# Nanobody design against a bacterial IS3/IS911 transposase

The target is a bacterial transposase of the IS3/IS911 family.

Target sequence: MSEKQRKSFTAQFKAKVALEAIRGEKTLNEIGREFGIHPNLVGQWKREVQEHAAGLFEAKRGPKPADPLADPEKL

Starting nanobody, numbered sequentially along the chain: QVQLQESGGGLVQAGGSLRLSCAASGSTVSDLMVGWYRQAPGKQRELVAVIIATFIDYADSVKGRFTISRDNAKNTVYLQMDSLRPEDTAVYYCNAEDLFDGYGDYWGQGTQVTVSS

The two are predicted to dock like this:
């Protein structure tokens, strides 16, 4: 018998679930059953990744500086 | 620790094509969010394409001209650049992020693309 594992999912596990959901070959219910988690959580992790990706295109949200020479300059 | 190596840049005439490659090691590229950024002189780095599993998106300025893809067997992400314009001239960088792990932000050293008229 498995408890609901809501306490600490590893980033790696969450990523695997979200990637499967984004791939779209299985329903959220099928993925939830396969990974032993509630399908609402599968949907949540899928959406979190997609929203993060969308945010990277918006300049005013300031993606993390990629250039080591781009200091923490406030300009 | 993920290492990224870009290749495929060069000098090309306007209207021409180039394919950039981003070879990854230290992690499986299909488990990552991979993006291509570019930085023209005097400008900030901008995201031009992203791939996450089967989800793909592009900056408006390159839609219809650039195509991002992934070859899992070679652990490599590509950026096919067609109908190149002089304003596409920039250093192109491959970026990878671990999903849900804020520490997995990895960058290649960049590859120069120069589009002459």
């Amino acid at each position: 018998m498995s408890e609901k594992q809501r306490k600490s999912f590893t980033a790696q596990f969450k990523a695997k679930v979200a990637l499967e959901a984004i791939r779209g070959e299985k329903t959220l219910n099928e993925i939830g059953r396969e990974f032993g988690i509630h399908p609402n959580l599968v949907g949540q992790w899928k959406r979190e990744v997609q929203e993060h990706a969308a945010g990277l295109f918006e300049a005013k949200r300031g993606p993390k500086p990629a250039d080591p020479l781009a200091d923490p300059e406030k300009l | 620790q993920v290492q990224l190596q870009e290749s495929g840049g060069g000098l090309v005439q306007a209207g021409g094509s180039l394919r950039l490659s981003c070879a990854a090691s230290g992690s499986t590229v299909s488990d990552l969010m991979v993006g291509w950024y570019r930085q023209a002189p005097g400008k900030q780095r901008e995201l031009v394409a992203v791939i996450i599993a089967t989800f793909i998106d592009y900056a408006d300025s390159v839609k219809g001209r650039f195509t991002i893809s992934r070859d899992n067997a070679k652990n490599t992400v590509y950026l096919q650049m067609d109908s190149l314009r002089p304003e596409d001239t920039a250093v192109y960088y491959c970026n990878a992020e671990d999903l849900f792990d804020g520490y997995g932000d990895y960058w290649g050293q960049g590859t120069q693309v120069t589009v002459s008229s």

None of these binders has been made or tested, and all structures and binding effects are computed predictions.

## The CDR loops against the target helices

Trial 1 introduces F55→I/L99→S into the starting design, and predicted affinity is far lower. In the starting pose, L99 in CDR3 rests against target A15, L19 and V49, while F55 in CDR2 only grazes the target. The variant has no reliable pose. A small polar serine would cover that hydrophobic patch poorly, though the effects of the two swaps cannot be separated. The starting design remains the current lead.

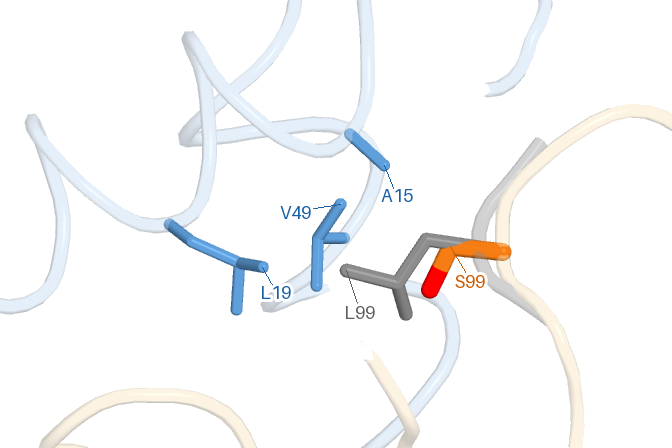
L99→S overlaid on the earlier pose, with the old side chain gray, the new one orange and target A15, L19 and V49 blue. These views use one predicted model apiece and draw its polar contacts as dashes; the description keeps to bonds found in a majority of the models.

In trial 2, F100→T is predicted to be deleterious. This CDR3 phenylalanine lies across target A11, K14, A15, A18, W45, E48 and V49, whereas threonine only brushes Q12, A15 and L19. Binder L99 also loses its hold on target A15 and L19. New contacts elsewhere, including a salt bridge from binder D31 to target R23, apparently do not make up for the lost packing.

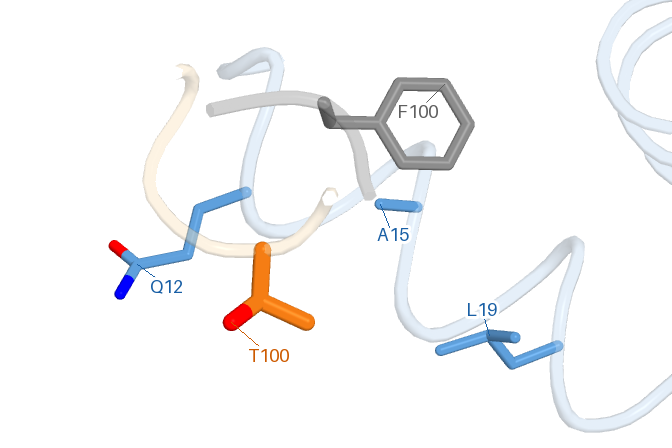
F100→T near target Q12, A15 and L19, with the old binder overlaid on the new pose.

With M33→H/A59→Y in trial 3, predicted binding is greatly reduced. In the current lead, M33 in CDR1 nestles against target H52, A53 and L56, and A59 in CDR2 meets target F57. The variant cannot be placed with confidence. Histidine is more polar and less pliable than methionine, and tyrosine needs much more room than alanine, so either could spoil the fit.

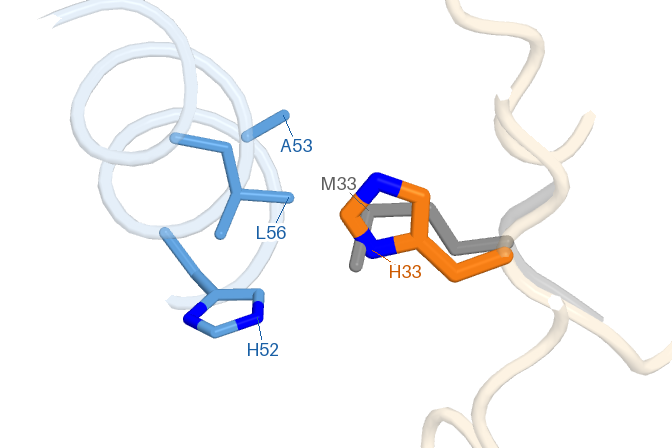
M33→H overlaid on the earlier pose beside target H52, A53 and L56.

Trial 4, Y58→M/F100→W, is expected to reduce affinity sharply. Position 58 in CDR2 skims target F57 with either side chain. Tryptophan sits against target Q12, A15 and L19, giving up the phenylalanine's reach to W45, E48 and V49, and binder I52 loses target V49 as well. The larger ring may not fit the original site, although a cost from Y58→M cannot be excluded.

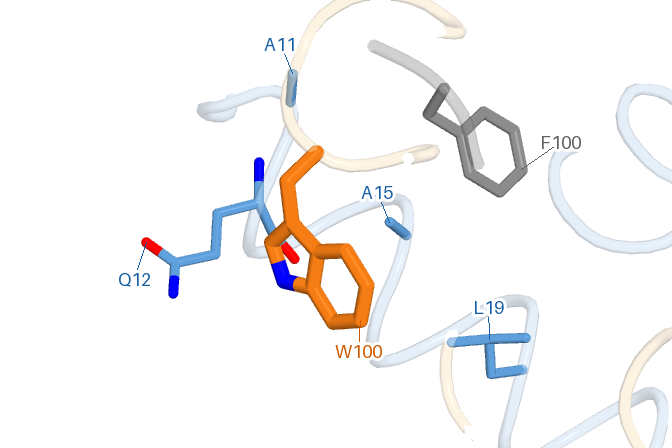
F100→W near target A11, Q12, A15 and L19, with the old binder overlaid on the new pose.

## Around target H52 and F57

Trial 5 makes the CDR3 swap E97→D, and predicted affinity is lower. Glutamate both hydrogen-bonds to target H52 and lies against it. Aspartate keeps the bond but loses the packing. Since the charge is the same, the extra methylene of glutamate probably matters for its reach and the surface it covers.

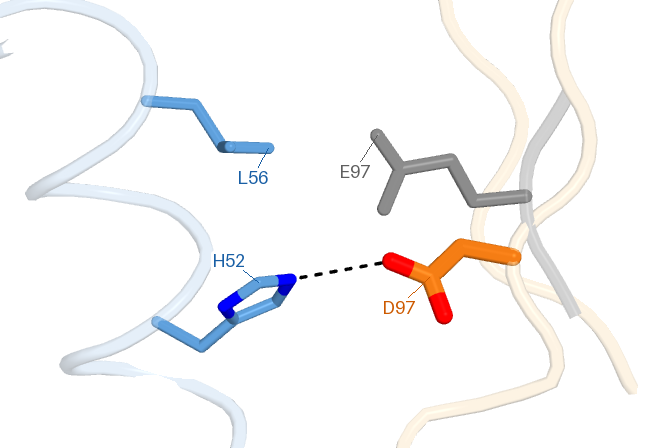
E97→D with target H52 and L56.

In trial 6, D57→F in CDR2 is predicted to be deleterious. Both the aspartate and the new ring lie against target F57, so the contacts do not explain the loss. Placing an aromatic side chain beside an aromatic target residue is no guarantee of a gain.

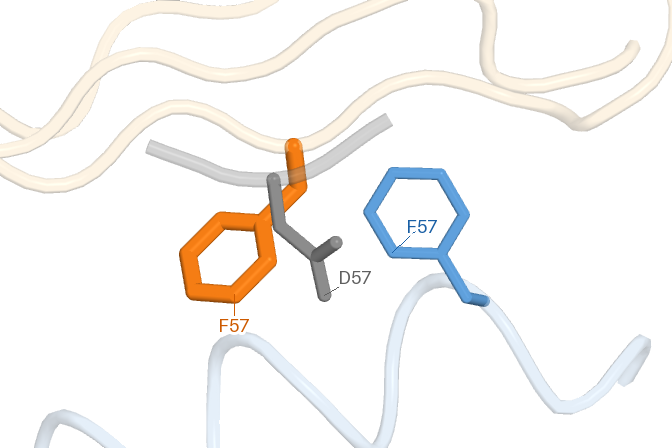
Binder D57→F beside target F57.

For M33→S/Y58→V in trial 7, predicted binding is strongly reduced. No dependable pose emerges. Serine is probably too short to replace the methionine against target H52, A53 and L56. Binder Y58 has little contact with the target, but it could help support CDR2, so either swap may contribute.

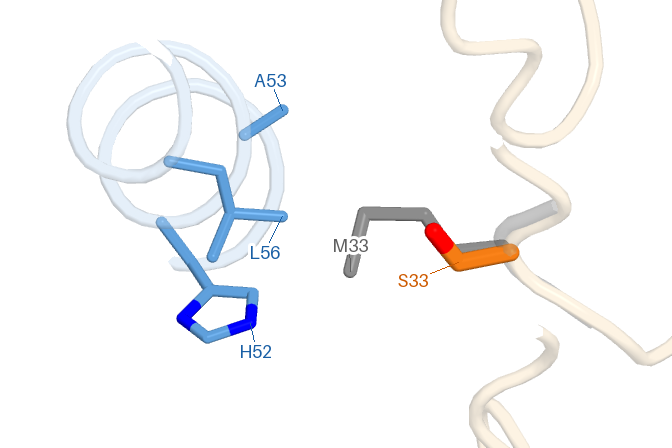
M33→S overlaid on the earlier pose beside target H52, A53 and L56.

## Around target L19 and R23

Trial 8, D31→I in CDR1, is predicted to be neutral. Aspartate hardly reaches target L19, while isoleucine settles against it. The pairing is chemically sensible, but the added hydrophobic contact brings no clear benefit, and the swap is not kept.

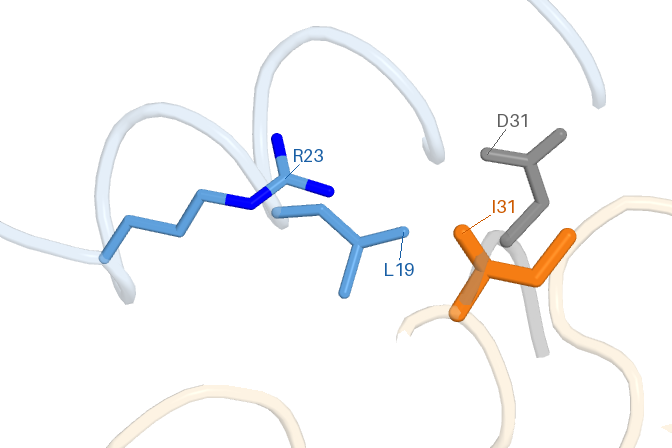
D31→I with target L19 and R23.

After L99→F in trial 9, predicted affinity is much lower. The ring retains target A15 and V49 but loses L19, and neighbouring binder F100 loses target E48. Binder V50 and F55 gain contact with target A53 without offsetting the damage. A rigid, bulky ring seems to disturb the way CDR3 sits against the helices.

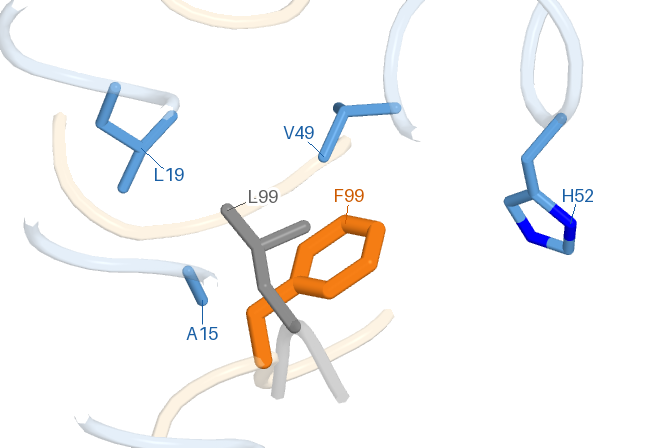
L99→F among target A15, L19, V49 and H52.

Trial 10 pairs L99→I/D105→E and leaves predicted binding essentially unchanged. Isoleucine preserves the leucine's contacts with target A15, L19 and V49, which suggests that an aliphatic side chain of this size suits the site. Farther along CDR3, glutamate loses the salt bridge from D105 to target K64, while binder T54 gains a hydrogen bond to the backbone of target R23. These changes may be minor or may cancel. Neither swap is carried forward.

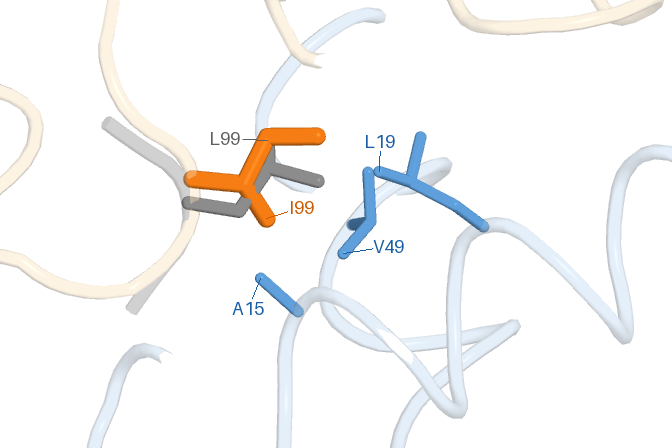
L99→I against target A15, L19 and V49.

In trial 11, S30→D/F100→L is expected to enhance affinity. S30 in CDR1 only grazes target L19, whereas D30 forms a salt bridge with target R23 and hydrogen-bonds to it through the binder backbone. The pose shifts, and L100 rests on target A15, K16 and L19 in place of the phenylalanine's broader patch. Binder D31 also pairs with target R23 and binder F55 meets target A53, while binder I52 leaves target V49.

Acidic side chains around the arginine, together with a leucine that fits the shifted pose, plausibly explain the gain, but neither swap is tried alone. Both are kept, and this variant becomes the current lead.

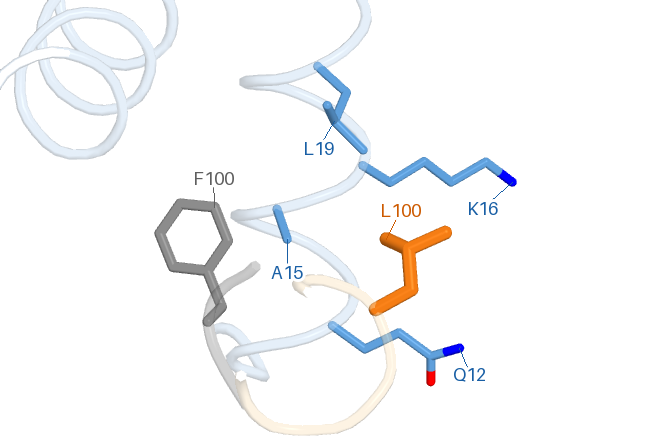
F100→L near target Q12, A15, K16 and L19, with the old binder overlaid on the new pose.

Trial 12 applies D31→A to the new lead, and predicted affinity is about the same. Alanine gives up the salt bridge to target R23 and just brushes L19. Binder D30 loses its backbone hydrogen bond but keeps its own salt bridge, and binder E97 gains packing against target H52. The charge at 31 therefore looks dispensable while D30 is present. The current lead retains D31.

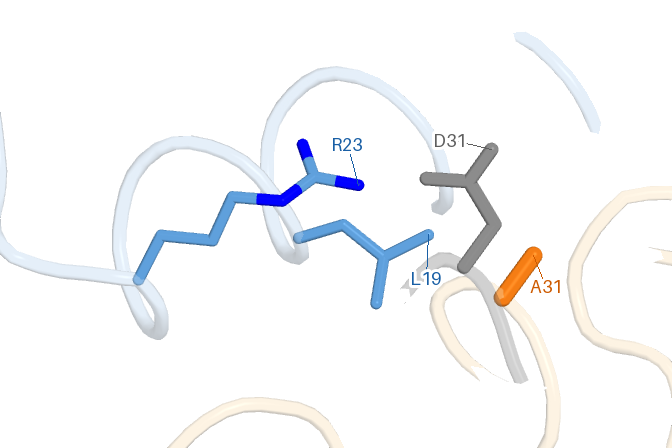
D31→A with target L19 and R23.

The CDR2 pair A53→T/F55→M in trial 13 is predicted to be neutral. Binder A53 lies against target I22 and R23, while threonine keeps only R23 and adds a hydrogen bond to its backbone. Methionine at 55 holds target Q50 but loses target A53. Elsewhere, binder D30 loses its backbone hydrogen bond and binder E97 gains packing against target H52. Gains and losses appear to balance, and the pair is not adopted.

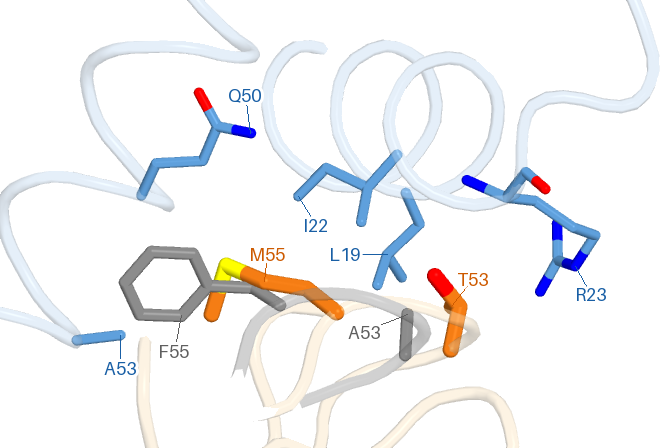
Binder A53→T/F55→M with target L19, I22, R23, Q50 and A53.

With D30→T/E97→P in trial 14, predicted affinity is far lower. The variant has no trustworthy pose. Threonine lacks the charge that pairs D30 with target R23, and proline cannot supply the glutamate's hydrogen bond to target H52. Proline also restricts the backbone and could distort the base of CDR3. Any of these effects may contribute.

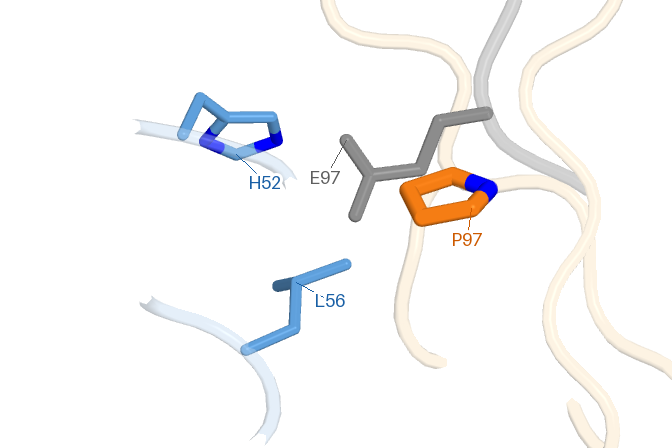
E97→P overlaid on the earlier pose beside target H52 and L56.

## The target helix from V49 to F57

In trial 15, V50→M in CDR2 is expected to reduce affinity. Valine and methionine both contact target A53 and F57, so the contacts offer no clear explanation. The compact, branched valine may simply fit this space better than a long, flexible chain.

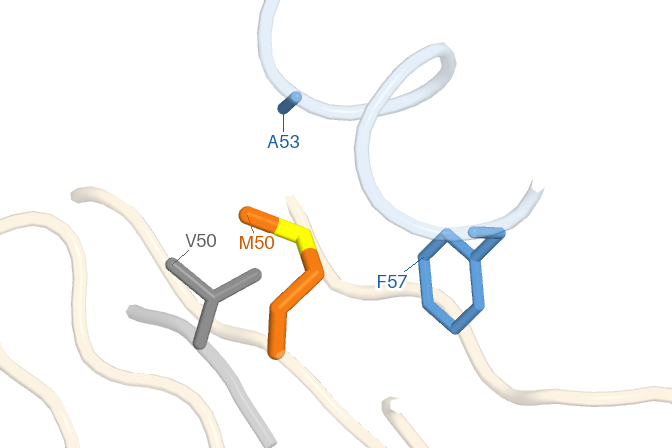
V50→M against target A53 and F57.

Trial 16 introduces D57→K, and predicted binding is improved. Lysine keeps the contact with target F57 and extends to target A54, with no new salt bridge. Its hydrocarbon stem may cover this surface while the charged tip stays in water. Since phenylalanine is unfavorable here in the starting design, removing the acid seems insufficient by itself. K57 joins D30 and L100 in the current lead.

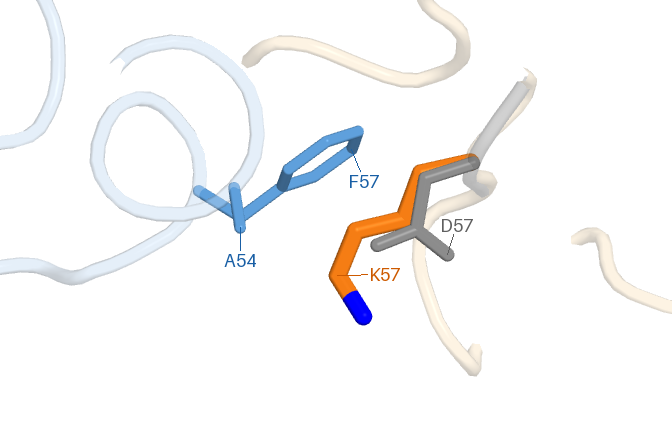
Binder D57→K beside target A54 and F57.

Trial 17, F55→S/A59→I, is predicted to be strongly deleterious. Serine loses the ring's packing against target Q50 and A53 and only skims I22. Isoleucine at 59 still meets target F57, but binder V50 loses target A53 and binder K57 loses target A54. Although binder E97 gains packing against target H52, CDR2 seems to loosen, perhaps through the missing ring, the added bulk at 59, or both.

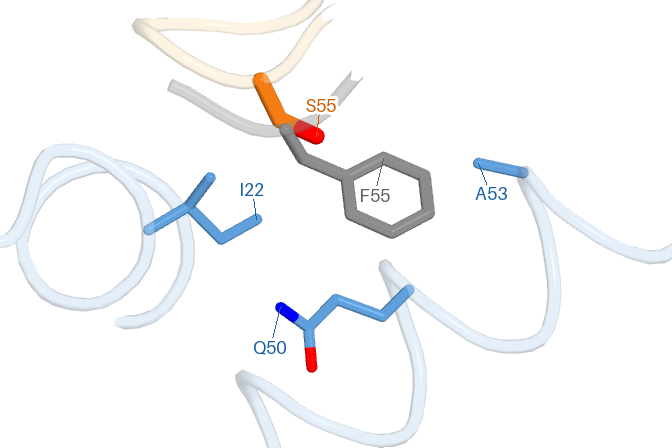
F55→S with target I22, Q50 and A53.

For F55→G/K57→L in trial 18, predicted affinity is lower. Leucine covers target A53, A54 and F57, but glycine has no side chain to replace the ring against Q50 and A53, and binder V50 again loses target A53. Lost packing and a more flexible loop are plausible causes, though the leucine's own effect is unknown.

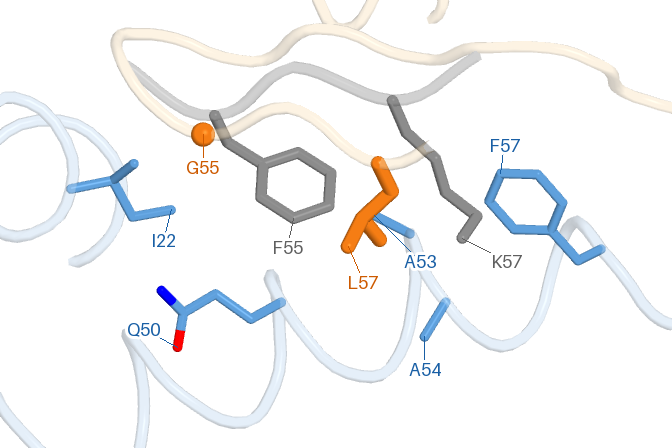
F55→G/K57→L with target I22, Q50, A53, A54 and F57.

In trial 19, M33→N/E97→N leaves predicted binding greatly reduced. No pose can be assigned reliably. In the current lead, both residues engage target H52, with M33 also covering target A53 and L56. Short, neutral asparagines would offer less hydrophobic surface at 33 and less reach and no charge at 97, so both could weaken the same region.

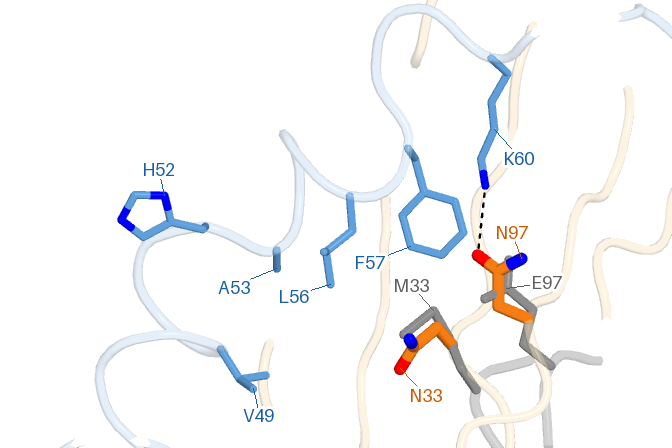
M33→N/E97→N overlaid on the earlier pose near target V49, H52, A53, L56, F57 and K60.

## The whole interface

The best design overall comes from trial 16 and carries S30→D/D57→K/F100→L. Its predicted affinity is much higher than that of the starting nanobody, and its interface is modelled with confidence.

Final sequence: QVQLQESGGGLVQAGGSLRLSCAASGSTVDDLMVGWYRQAPGKQRELVAVIIATFIKYADSVKGRFTISRDNAKNTVYLQMDSLRPEDTAVYYCNAEDLLDGYGDYWGQGTQVTVSS

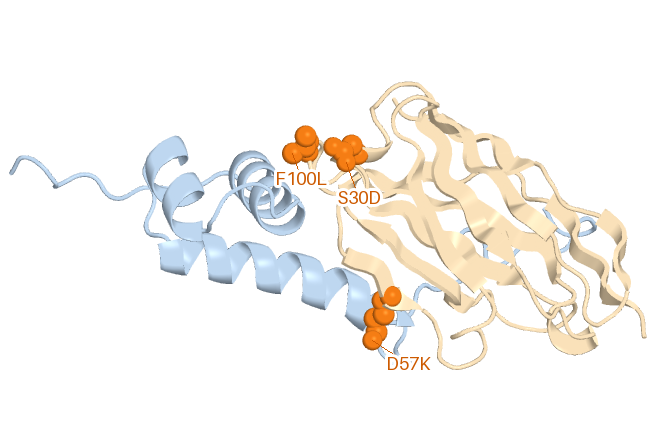
The final complex, with the target pale blue, the binder pale orange and the side chains from S30→D/D57→K/F100→L as orange spheres.

The predictions favor a binder that covers the hydrophobic faces of the target helices and places acidic side chains at target R23 and H52. Near R23, they favor binder D30, combined with L100 against target A15, K16 and L19, while the charge at binder 31 appears optional. Binder T54 adds a hydrogen bond to the backbone of target I22. At target H52, binder 97 does better as glutamate than as aspartate. Binder 99, beside target V49, suits leucine and appears to accept isoleucine.

Along target Q50 to F57, the favored arrangement has binder M33, framework L47, a compact V50, a sizeable hydrophobic residue at 55, a long and flexible K57 and a small A59. The evidence for 33, 55 and 59 comes only from paired swaps, and L47 is never varied.

The predictions argue against phenylalanine at binder 57 or 99, methionine at 50 and threonine at 100. With less certainty about the individual swap, they also discourage polar replacements at 33 or 99, very small residues at 55, added bulk at 59, proline or asparagine at 97 and tryptophan at 100.